# Substitutions in a nanobody against an iron-sulfur cluster assembly accessory protein

The target was an iron-sulfur cluster assembly accessory protein from Bacteroidota.

Target sequence: MLLKPVSITTTAIAAIKEIMSSKEIPDDYGLRIGLENMGASCGSTQYVLGFDKKADNDLAYEVDEVPVYIKKSEVLHVTGLKLDHITKGEVSGFSFEKEDN

Starting nanobody, numbered sequentially along the chain: QVQLVESGGGSVQAGGSLRLSCAASGRSVSDLTIAWFRQAPGKERENVAVIRWLRGNPYYAESVKGRFTISRDNAKNTVYLQMNSLKPEDTAVYYCAAVDDYRPGVGRPEDYDYWGQGTQVTVSS

Co-folded model of the target and the binder:
Amino acid sequence: MLLKPVSITTTAIAAIKEIMSSKEIPDDYGLRIGLENMGASCGSTQYVLGFDKKADNDLAYEVDEVPVYIKKSEVLHVTGLKLDHITKGEVSGFSFEKEDN
Amino acid sequence: QVQLVESGGGSVQAGGSLRLSCAASGRSVSDLTIAWFRQAPGKERENVAVIRWLRGNPYYAESVKGRFTISRDNAKNTVYLQMNSLKPEDTAVYYCAAVDDYRPGVGRPEDYDYWGQGTQVTVSS
């Protein structure tokens, strides 16, 4: 059975659907999860979250009818992450955490 | 269409401070990912700082962490780069760049659709 490299909580997927509707994200877009090297060397890597079209080099799966795209070369780096949406008082946002066993 | 106008550049002695402004028109800065890039003579354009709506925390290049702060003022539709403890190595043309807030890749100049004209920052020792 294929594993979904990144788990997405119920609160996160609901927030993603709301964003897709409110920002009118195109129907052929899915959720992009990946890495971005923001510096000149490999030491400045951040997790990214956004929306774009599936590319030929993507691993693709669905979470609650939302397509999820991860560049194949980055799958090992993001495997085991949990994407959550946290609201504390007036502050809300998405977070990535490595899952513990 | 988005237009970006930088201001606040100039000459300052090492240890000084400057605040760059990037005034946007055409769209709200709250709907954009906005970055500062800089280019020193003979060098490649490099990412300095990025502010994005999907993530709470801005990104900073290692060379500027703790010294530079990127921020947004939605009422003025403007993004700022506060530059403190300036060094001669910070001398460059600074560019403001923008792209749709849902764009996942934001680290490279080719990730951005809209660019300002640039503003010169010169830090003398």
């Amino acid at each position: 059975m294929l594993l979904k490299p990144v788990s997405i909580t119920t609160t996160a997927i609901a927030a993603i659907k709301e964003i897709m509707s409110s920002k009118e994200i195109p129907d052929d877009y899915g959720l992009r999860i990946g890495l971005e090297n923001m510096g000149a060397s490999c030491g400045s890597t951040q997790y990214v979250l956004g929306f774009d079209k599936k590319a030929d080099n993507d691993l693709a799966y669905e979470v609650d009818e939302v397509p999820v795209y991860i560049k194949k070369s980055e799958v090992l780096h993001v495997t085991g992450l949990k994407l959550d949406h946290i609201t504390k008082g007036e502050v809300s946002g998405f977070s990535f955490e490595k899952e513990d066993n | 269409q988005v237009q970006l106008v930088e201001s606040g550049g100039g000459s300052v002695q090492a240890g000084g401070s400057l605040r760059l402004s990037c005034a946007a028109s055409g769209r709200s800065v709250s709907d954009l990912t906005i970055a500062w890039f800089r280019q020193a003579p003979g060098k490649e354009r490099e990412n300095v700082a990025v502010i994005r709506w999907l993530r709470g925390n801005p990104y900073y290049a290692e060379s500027v962490k703790g010294r530079f702060t990127i921020s947004r003022d939605n009422a003025k539709n403007t993004v700022y780069l506060q530059m403190n403890s300036l060094k001669p190595e910070d001398t460059a043309v600074y560019y403001c760049a923008a792209v749709d807030d849902y764009r996942p890749g934001v680290g490279r100049p080719e990730d951005y659709d809209y660019w300002g004209q640039g503003t010169q920052v010169t830090v003398s020792s």

All structures and outcomes here were computed predictions, and none was tested by experiment.

## R to L at position 55

Substituting R with L at position 55, in CDR2, raised predicted affinity. The arginine had hydrogen-bonded to the backbone of target Y47, whereas leucine packed against target L49 and F96, a hydrophobic patch that probably suited it better. Binder L54 also gained a backbone hydrogen bond with target F94, although binder Y59 lost its bond to target M38. This variant became the parent.

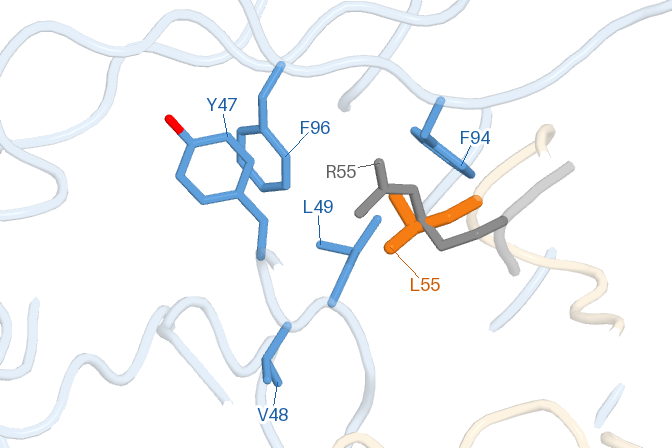
R to L at position 55, with the old side chain gray, the new one orange, and target residues including Y47, L49 and F96 blue. Only one of the repeated predictions is pictured each time, with dashes for its possible hydrogen bonds; some don't hold up in repeat predictions, and the text doesn't count them.

## Y to F at position 102

With Y changed to F at position 102, in CDR3, the variant scored level with the parent. Phenylalanine lost the contact with target Y29 but still rested on target I25 and F51 and kept the backbone bond to F51. The hydroxyl appeared dispensable, but the parent was retained.

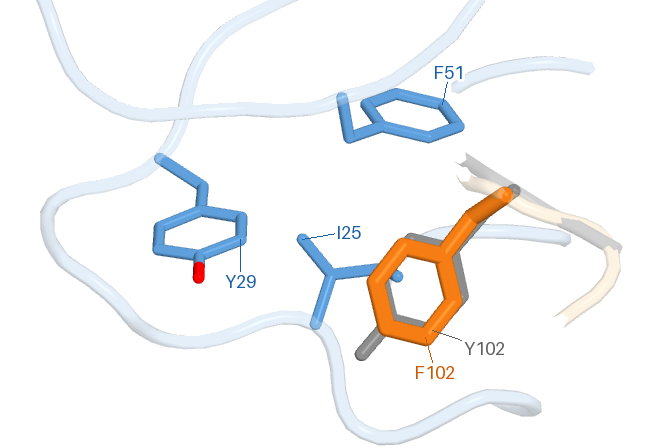
Y to F at position 102, beside target I25, Y29 and F51.

## P to S at position 104

Predicted affinity fell when P became S at position 104 of CDR3. Proline had lain against target R32, G50, F51 and D52. Serine kept the packing on R32 and G50 and hydrogen-bonded to D52, but lost F51. The new bond apparently could not make up for the ring's packing or rigidity, and proline stayed.

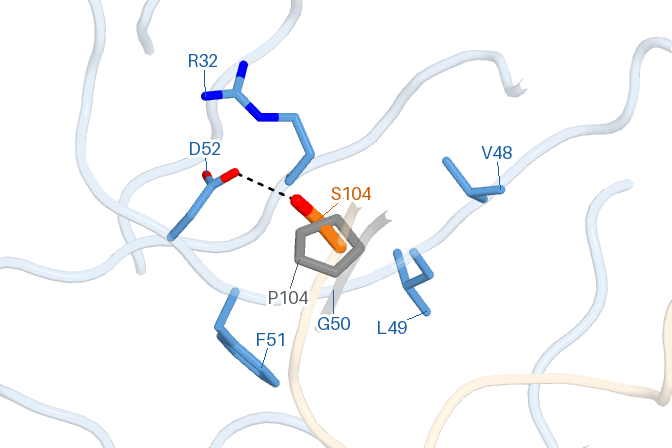
P to S at position 104, near target R32, G50, F51 and D52.

## Y to G at position 102

The variant with Y to G at position 102 scored far below the parent and was dropped. No reliable model of the complex emerged, so its contacts were unknown. Glycine removed the side chain that had covered target I25, Y29 and F51, and may also have loosened the backbone that bonded to F51.

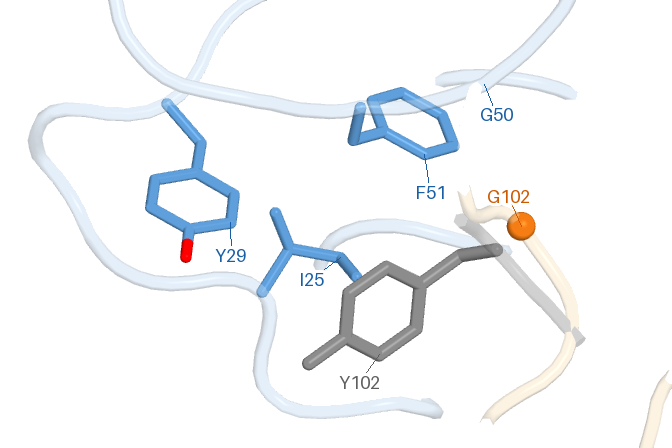
Y to G at position 102, superimposed on the parent's pose, with target I25, Y29 and F51.

## G to I at position 56

Replacing G with I at position 56, in CDR2, lifted the variant above the parent. Glycine had only grazed target F94. Isoleucine reached target I86, K88, V91, S92 and G93, and its backbone hydrogen-bonded to that of F94. It probably helped by covering an unused surface on these target strands, and the substitution was carried forward.

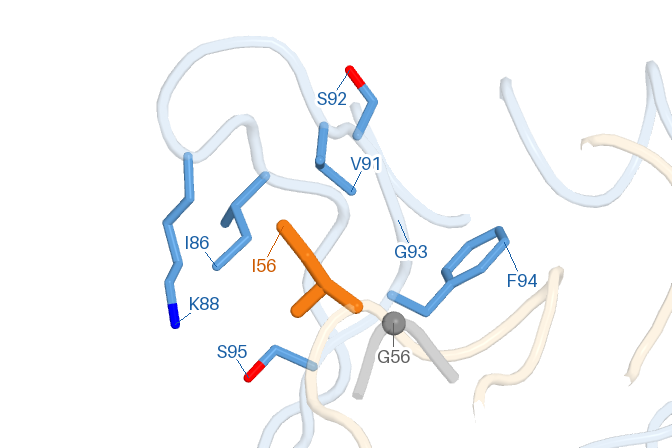
G to I at position 56, among target I86, K88, V91 and F94.

## R to F at position 52

Predicted affinity rose sharply with R to F at position 52, also in CDR2. Arginine had made only marginal contact with target Y47 and L49, while phenylalanine settled against target Q46. That contact alone hardly explained so large a gain, though removing a poorly paired charge may have reduced the cost of shedding water. The variant became the new parent.

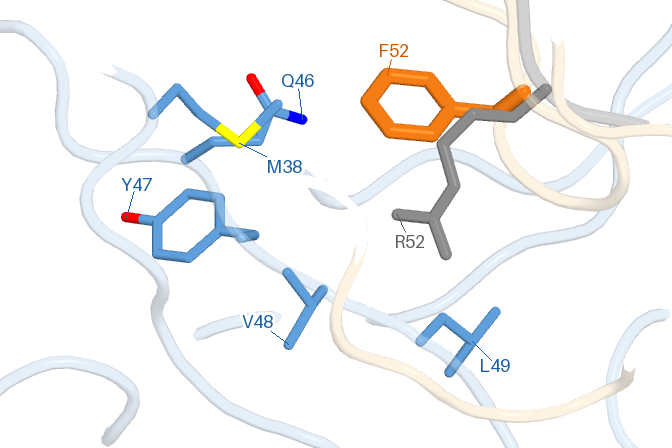
R to F at position 52, near target Q46, Y47 and L49.

## G to Y at position 107

Changing G to Y at position 107, in CDR3, left predicted affinity about the same. Glycine's backbone hydrogen bond to target E36 gave way to packing on target E36, M38, Q46 and V48 and a bond to the backbone of target Y47. However, binder F52 lost its contact with Q46, so gains and losses may have cancelled. Glycine was kept.

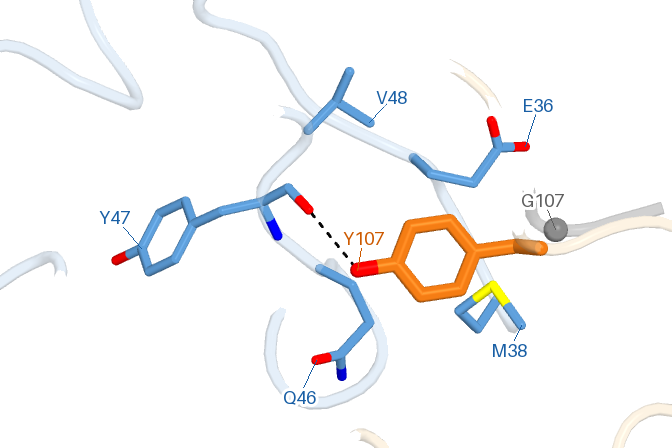
G to Y at position 107, with target E36, M38, Q46, Y47 and V48.

## G to R at position 105

The substitution of G to R at position 105, in CDR3, scored above the parent and was adopted. Neither residue did more than brush target E36, and the new contacts appeared nearby. Binder R103 gained a backbone bond with target F51 and packing on target D52, while binder V106 packed against E36. Replacing a flexible glycine may have steadied the loop in a better shape.

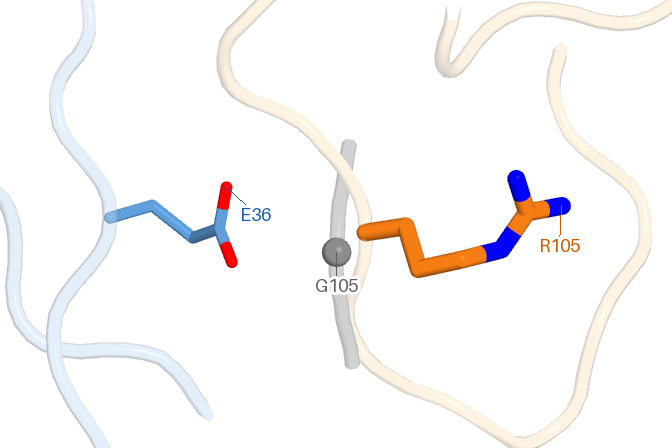
G to R at position 105, beside target E36.

## N to F at position 57

Predicted affinity held steady after N to F at position 57, in CDR2. Asparagine had hydrogen-bonded to target K88, and phenylalanine instead leaned on target I86, K88 and S95. Exchanging a polar bond for packing seemed an even trade, and the parent stood.

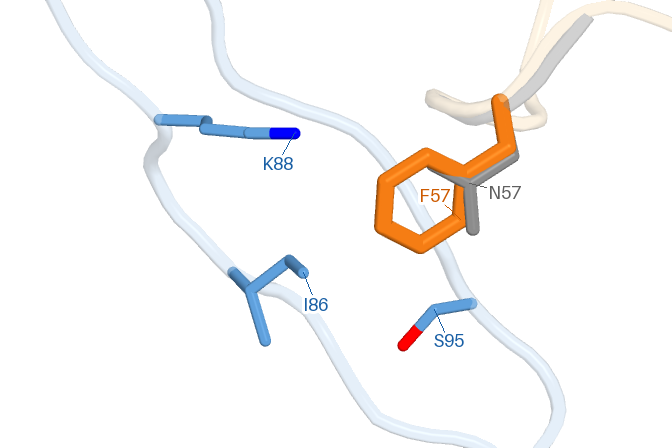
N to F at position 57, near target I86, K88 and S95.

## I to L at position 56

A variant carrying I to L at position 56 roughly matched the parent. Leucine touched the same target residues and kept the backbone bond with target F94, although binder N57 lost its bond to target K88. The site seemed to accept either branching pattern, and isoleucine remained.

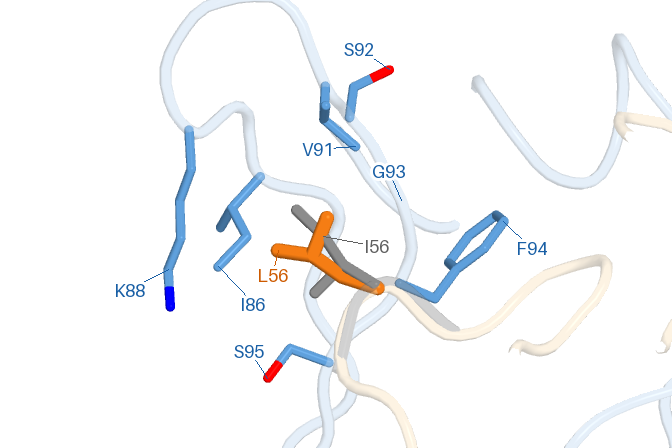
I to L at position 56, among target I86, K88, V91 and F94.

## L to R at position 55

Reverting L to R at position 55 lowered predicted affinity. Arginine hydrogen-bonded to target Q46 and the backbone of target Y47 and still touched target L49, but it gave up target F94 and F96. As in the first variant, covering this hydrophobic patch appeared to be worth more than polar bonds beside it. Leucine stayed.

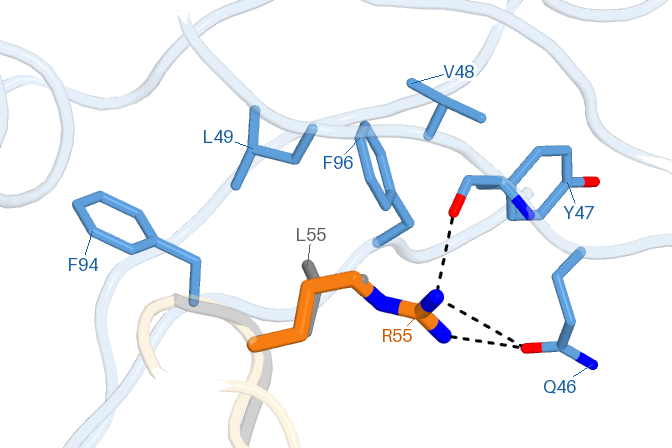
L to R at position 55, with target Q46, Y47, L49, F94 and F96.

## L to W at position 54

Predicted affinity fell steeply with L to W at position 54, in CDR2. Leucine had packed against target L49 and F94. Tryptophan kept the backbone bond to F94 but shifted its packing to target V48 and L49, and binder W53 and R103 both lost contacts with target F51. The bulky ring probably disturbed the surrounding fit, and the variant was discarded.

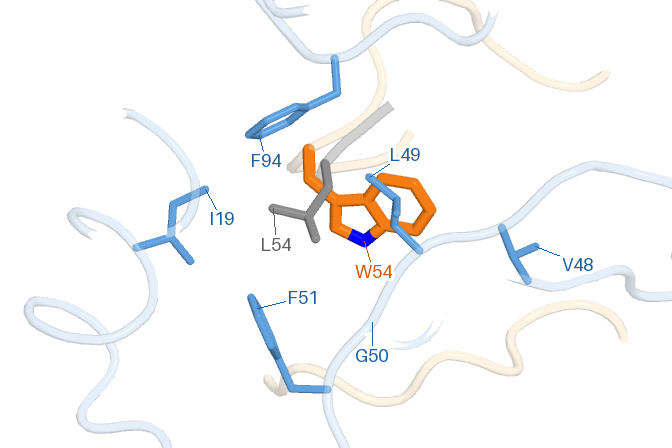
L to W at position 54, near target V48, L49, F51 and F94.

## L to Y at position 54

Changing L to Y at position 54 also scored far below the parent. Tyrosine preserved leucine's contacts and added a hydrogen bond to the backbone of target L49. Yet binder W53 came away from target F51, and binder L55 from L49. Together, the two aromatic variants suggested a space sized for leucine, which was retained.

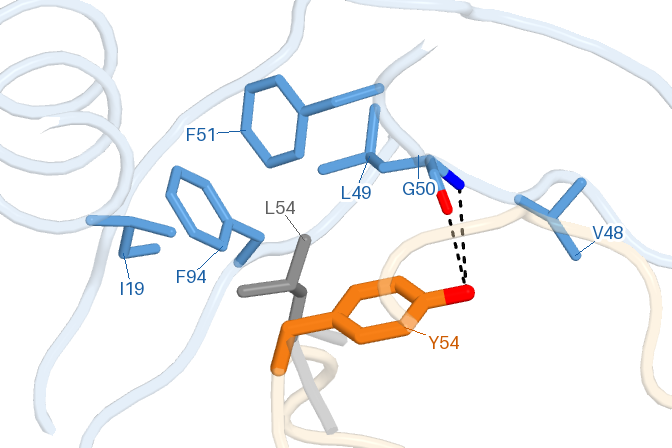
L to Y at position 54, near target L49, F51 and F94.

## Y to V at position 102

Little changed in predicted affinity with Y to V at position 102. In this parent, tyrosine bonded to the backbone of target K23 and packed against target I25, P26 and Y29. Valine lost K23 and P26 but covered target I25, Y29 and F51, keeping the backbone bond with F51. Alongside the phenylalanine and glycine results, this implied a need for a hydrophobic side chain, though not necessarily a ring. Tyrosine stayed.

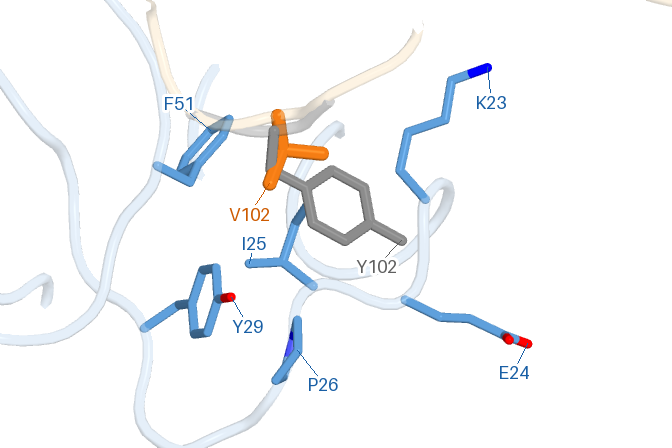
Y to V at position 102, with target K23, I25, P26, Y29 and F51.

## P to I at position 104

With P replaced by I at position 104, the variant scored below the parent. Isoleucine met target R32, V48, L49 and G50 just as proline had, but neighboring binder R103 lost its backbone bond with target F51 and its packing on target D52. Since serine had also done worse, proline's constraint on the loop probably mattered. The parent was kept.

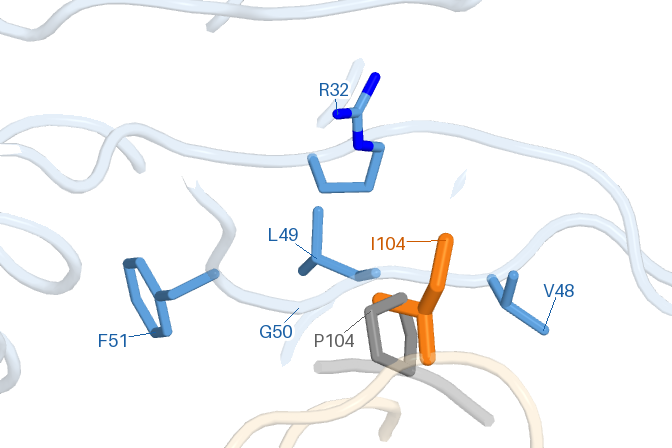
P to I at position 104, beside target R32, V48, L49 and G50.

## L to Y at position 55

Substituting L with Y at position 55 reduced predicted affinity. Tyrosine kept target F94 and F96 and added target S95, but no longer touched target L49. Binder W53 and R103 also lost contacts with target F51. The patch seemed to favor compact, nonpolar leucine over both tyrosine and arginine, so the parent was unchanged.

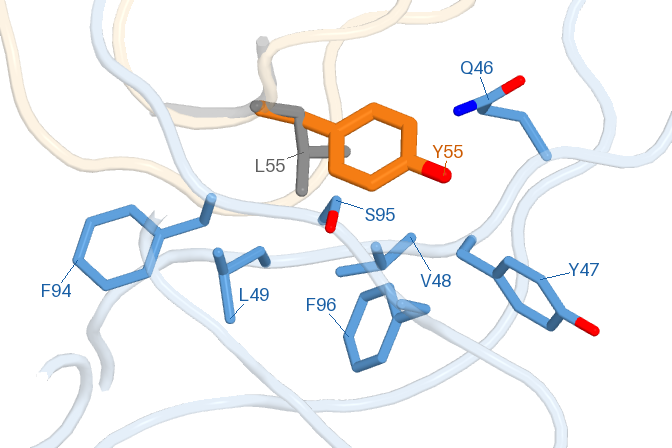
L to Y at position 55, among target L49, F94, S95 and F96.

## V to K at position 106

The variant with V to K at position 106, in CDR3, scored below the parent and was set aside. Valine had packed against target E36 and M38. Lysine made only a backbone hydrogen bond to E36, with no salt bridge despite their opposite charges, and binder R103 lost its hold on target F51 and D52. Valine's packing may have helped seat the whole loop.

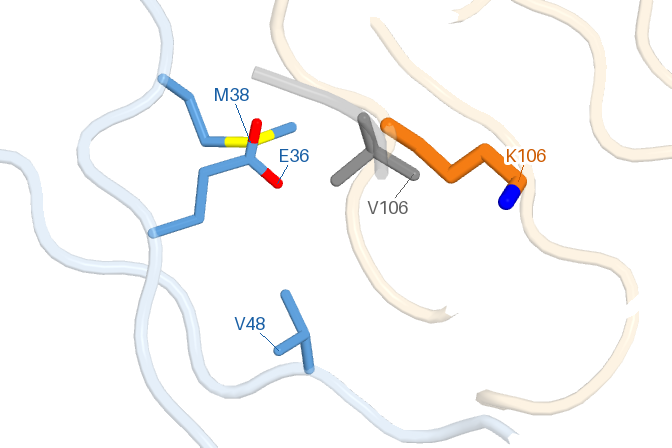
V to K at position 106, near target E36, M38 and V48.

## D to E at position 31

Exchanging D for E at position 31, in CDR1, made no clear difference to predicted affinity. Both acids formed a salt bridge with target K23. The longer glutamate also packed against that lysine, while binder V106 lost its packing on target E36. Either length seemed adequate for the charge pair, and aspartate remained.

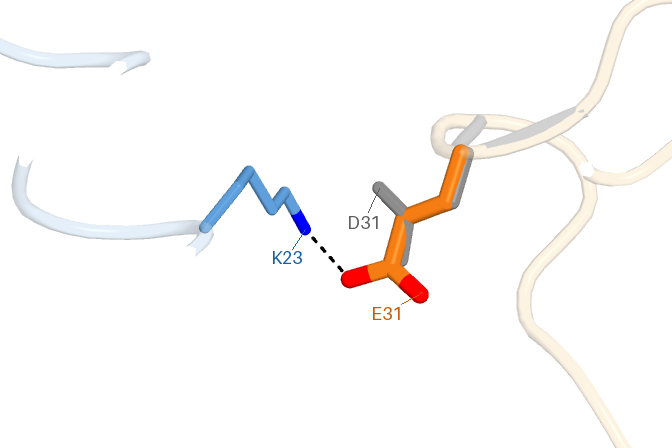
D to E at position 31, beside target K23.

## I to P at position 56

Predicted affinity dropped sharply when I became P at position 56. Proline touched only target G93 and F94, losing target I86, K88, V91 and S92 along with the backbone bond to F94. Proline has no amide hydrogen to donate and restricts the backbone, which probably made it a poor partner for the target strand. The substitution was not kept.

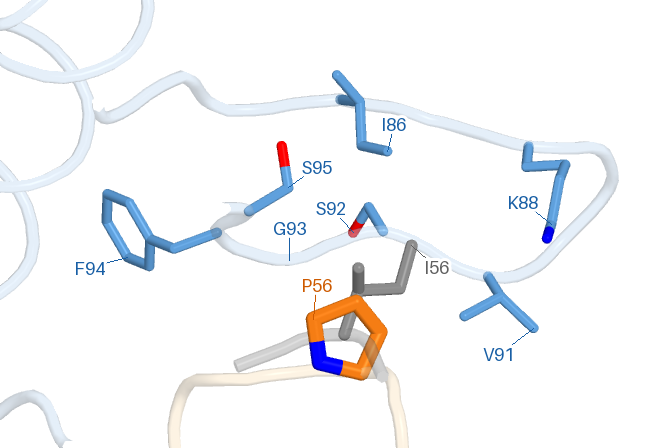
I to P at position 56, with target I86, K88, V91, G93 and F94.

## The final design and what the predictions favored

The best design combined R to F at position 52, R to L at position 55, G to I at position 56 and G to R at position 105. It scored far above the starting nanobody, and its interface was predicted with confidence.

Final sequence: QVQLVESGGGSVQAGGSLRLSCAASGRSVSDLTIAWFRQAPGKERENVAVIFWLLINPYYAESVKGRFTISRDNAKNTVYLQMNSLKPEDTAVYYCAAVDDYRPRVGRPEDYDYWGQGTQVTVSS

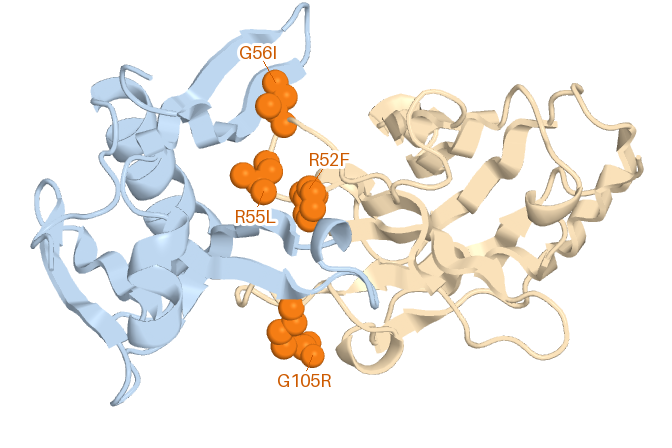
The whole final complex, with the target pale blue, the binder pale orange and the side chains that differ from the start as orange spheres.

The predictions favored a hydrophobic CDR2 fitted closely to the target's strands. That meant leucines at binder positions 54 and 55 against the patch formed by target L49, F94 and F96, isoleucine or leucine at position 56, and phenylalanine at position 52 against target Q46. The backbones at positions 54 and 56 both bonded to target F94.

In CDR3, they favored a hydrophobic side chain at position 102 near target I25 and F51, proline at 104, arginine over glycine at 105, and valine at 106 against target E36 and M38. Either acid at binder position 31 paired with target K23, while aromatic rings at positions 57 and 107 brought no net gain.

The changes to avoid, by these predictions, were arginine at binder position 52, large aromatics at 54, arginine or tyrosine at 55, glycine or proline at 56, glycine at 102, serine or isoleucine at 104, and lysine at 106.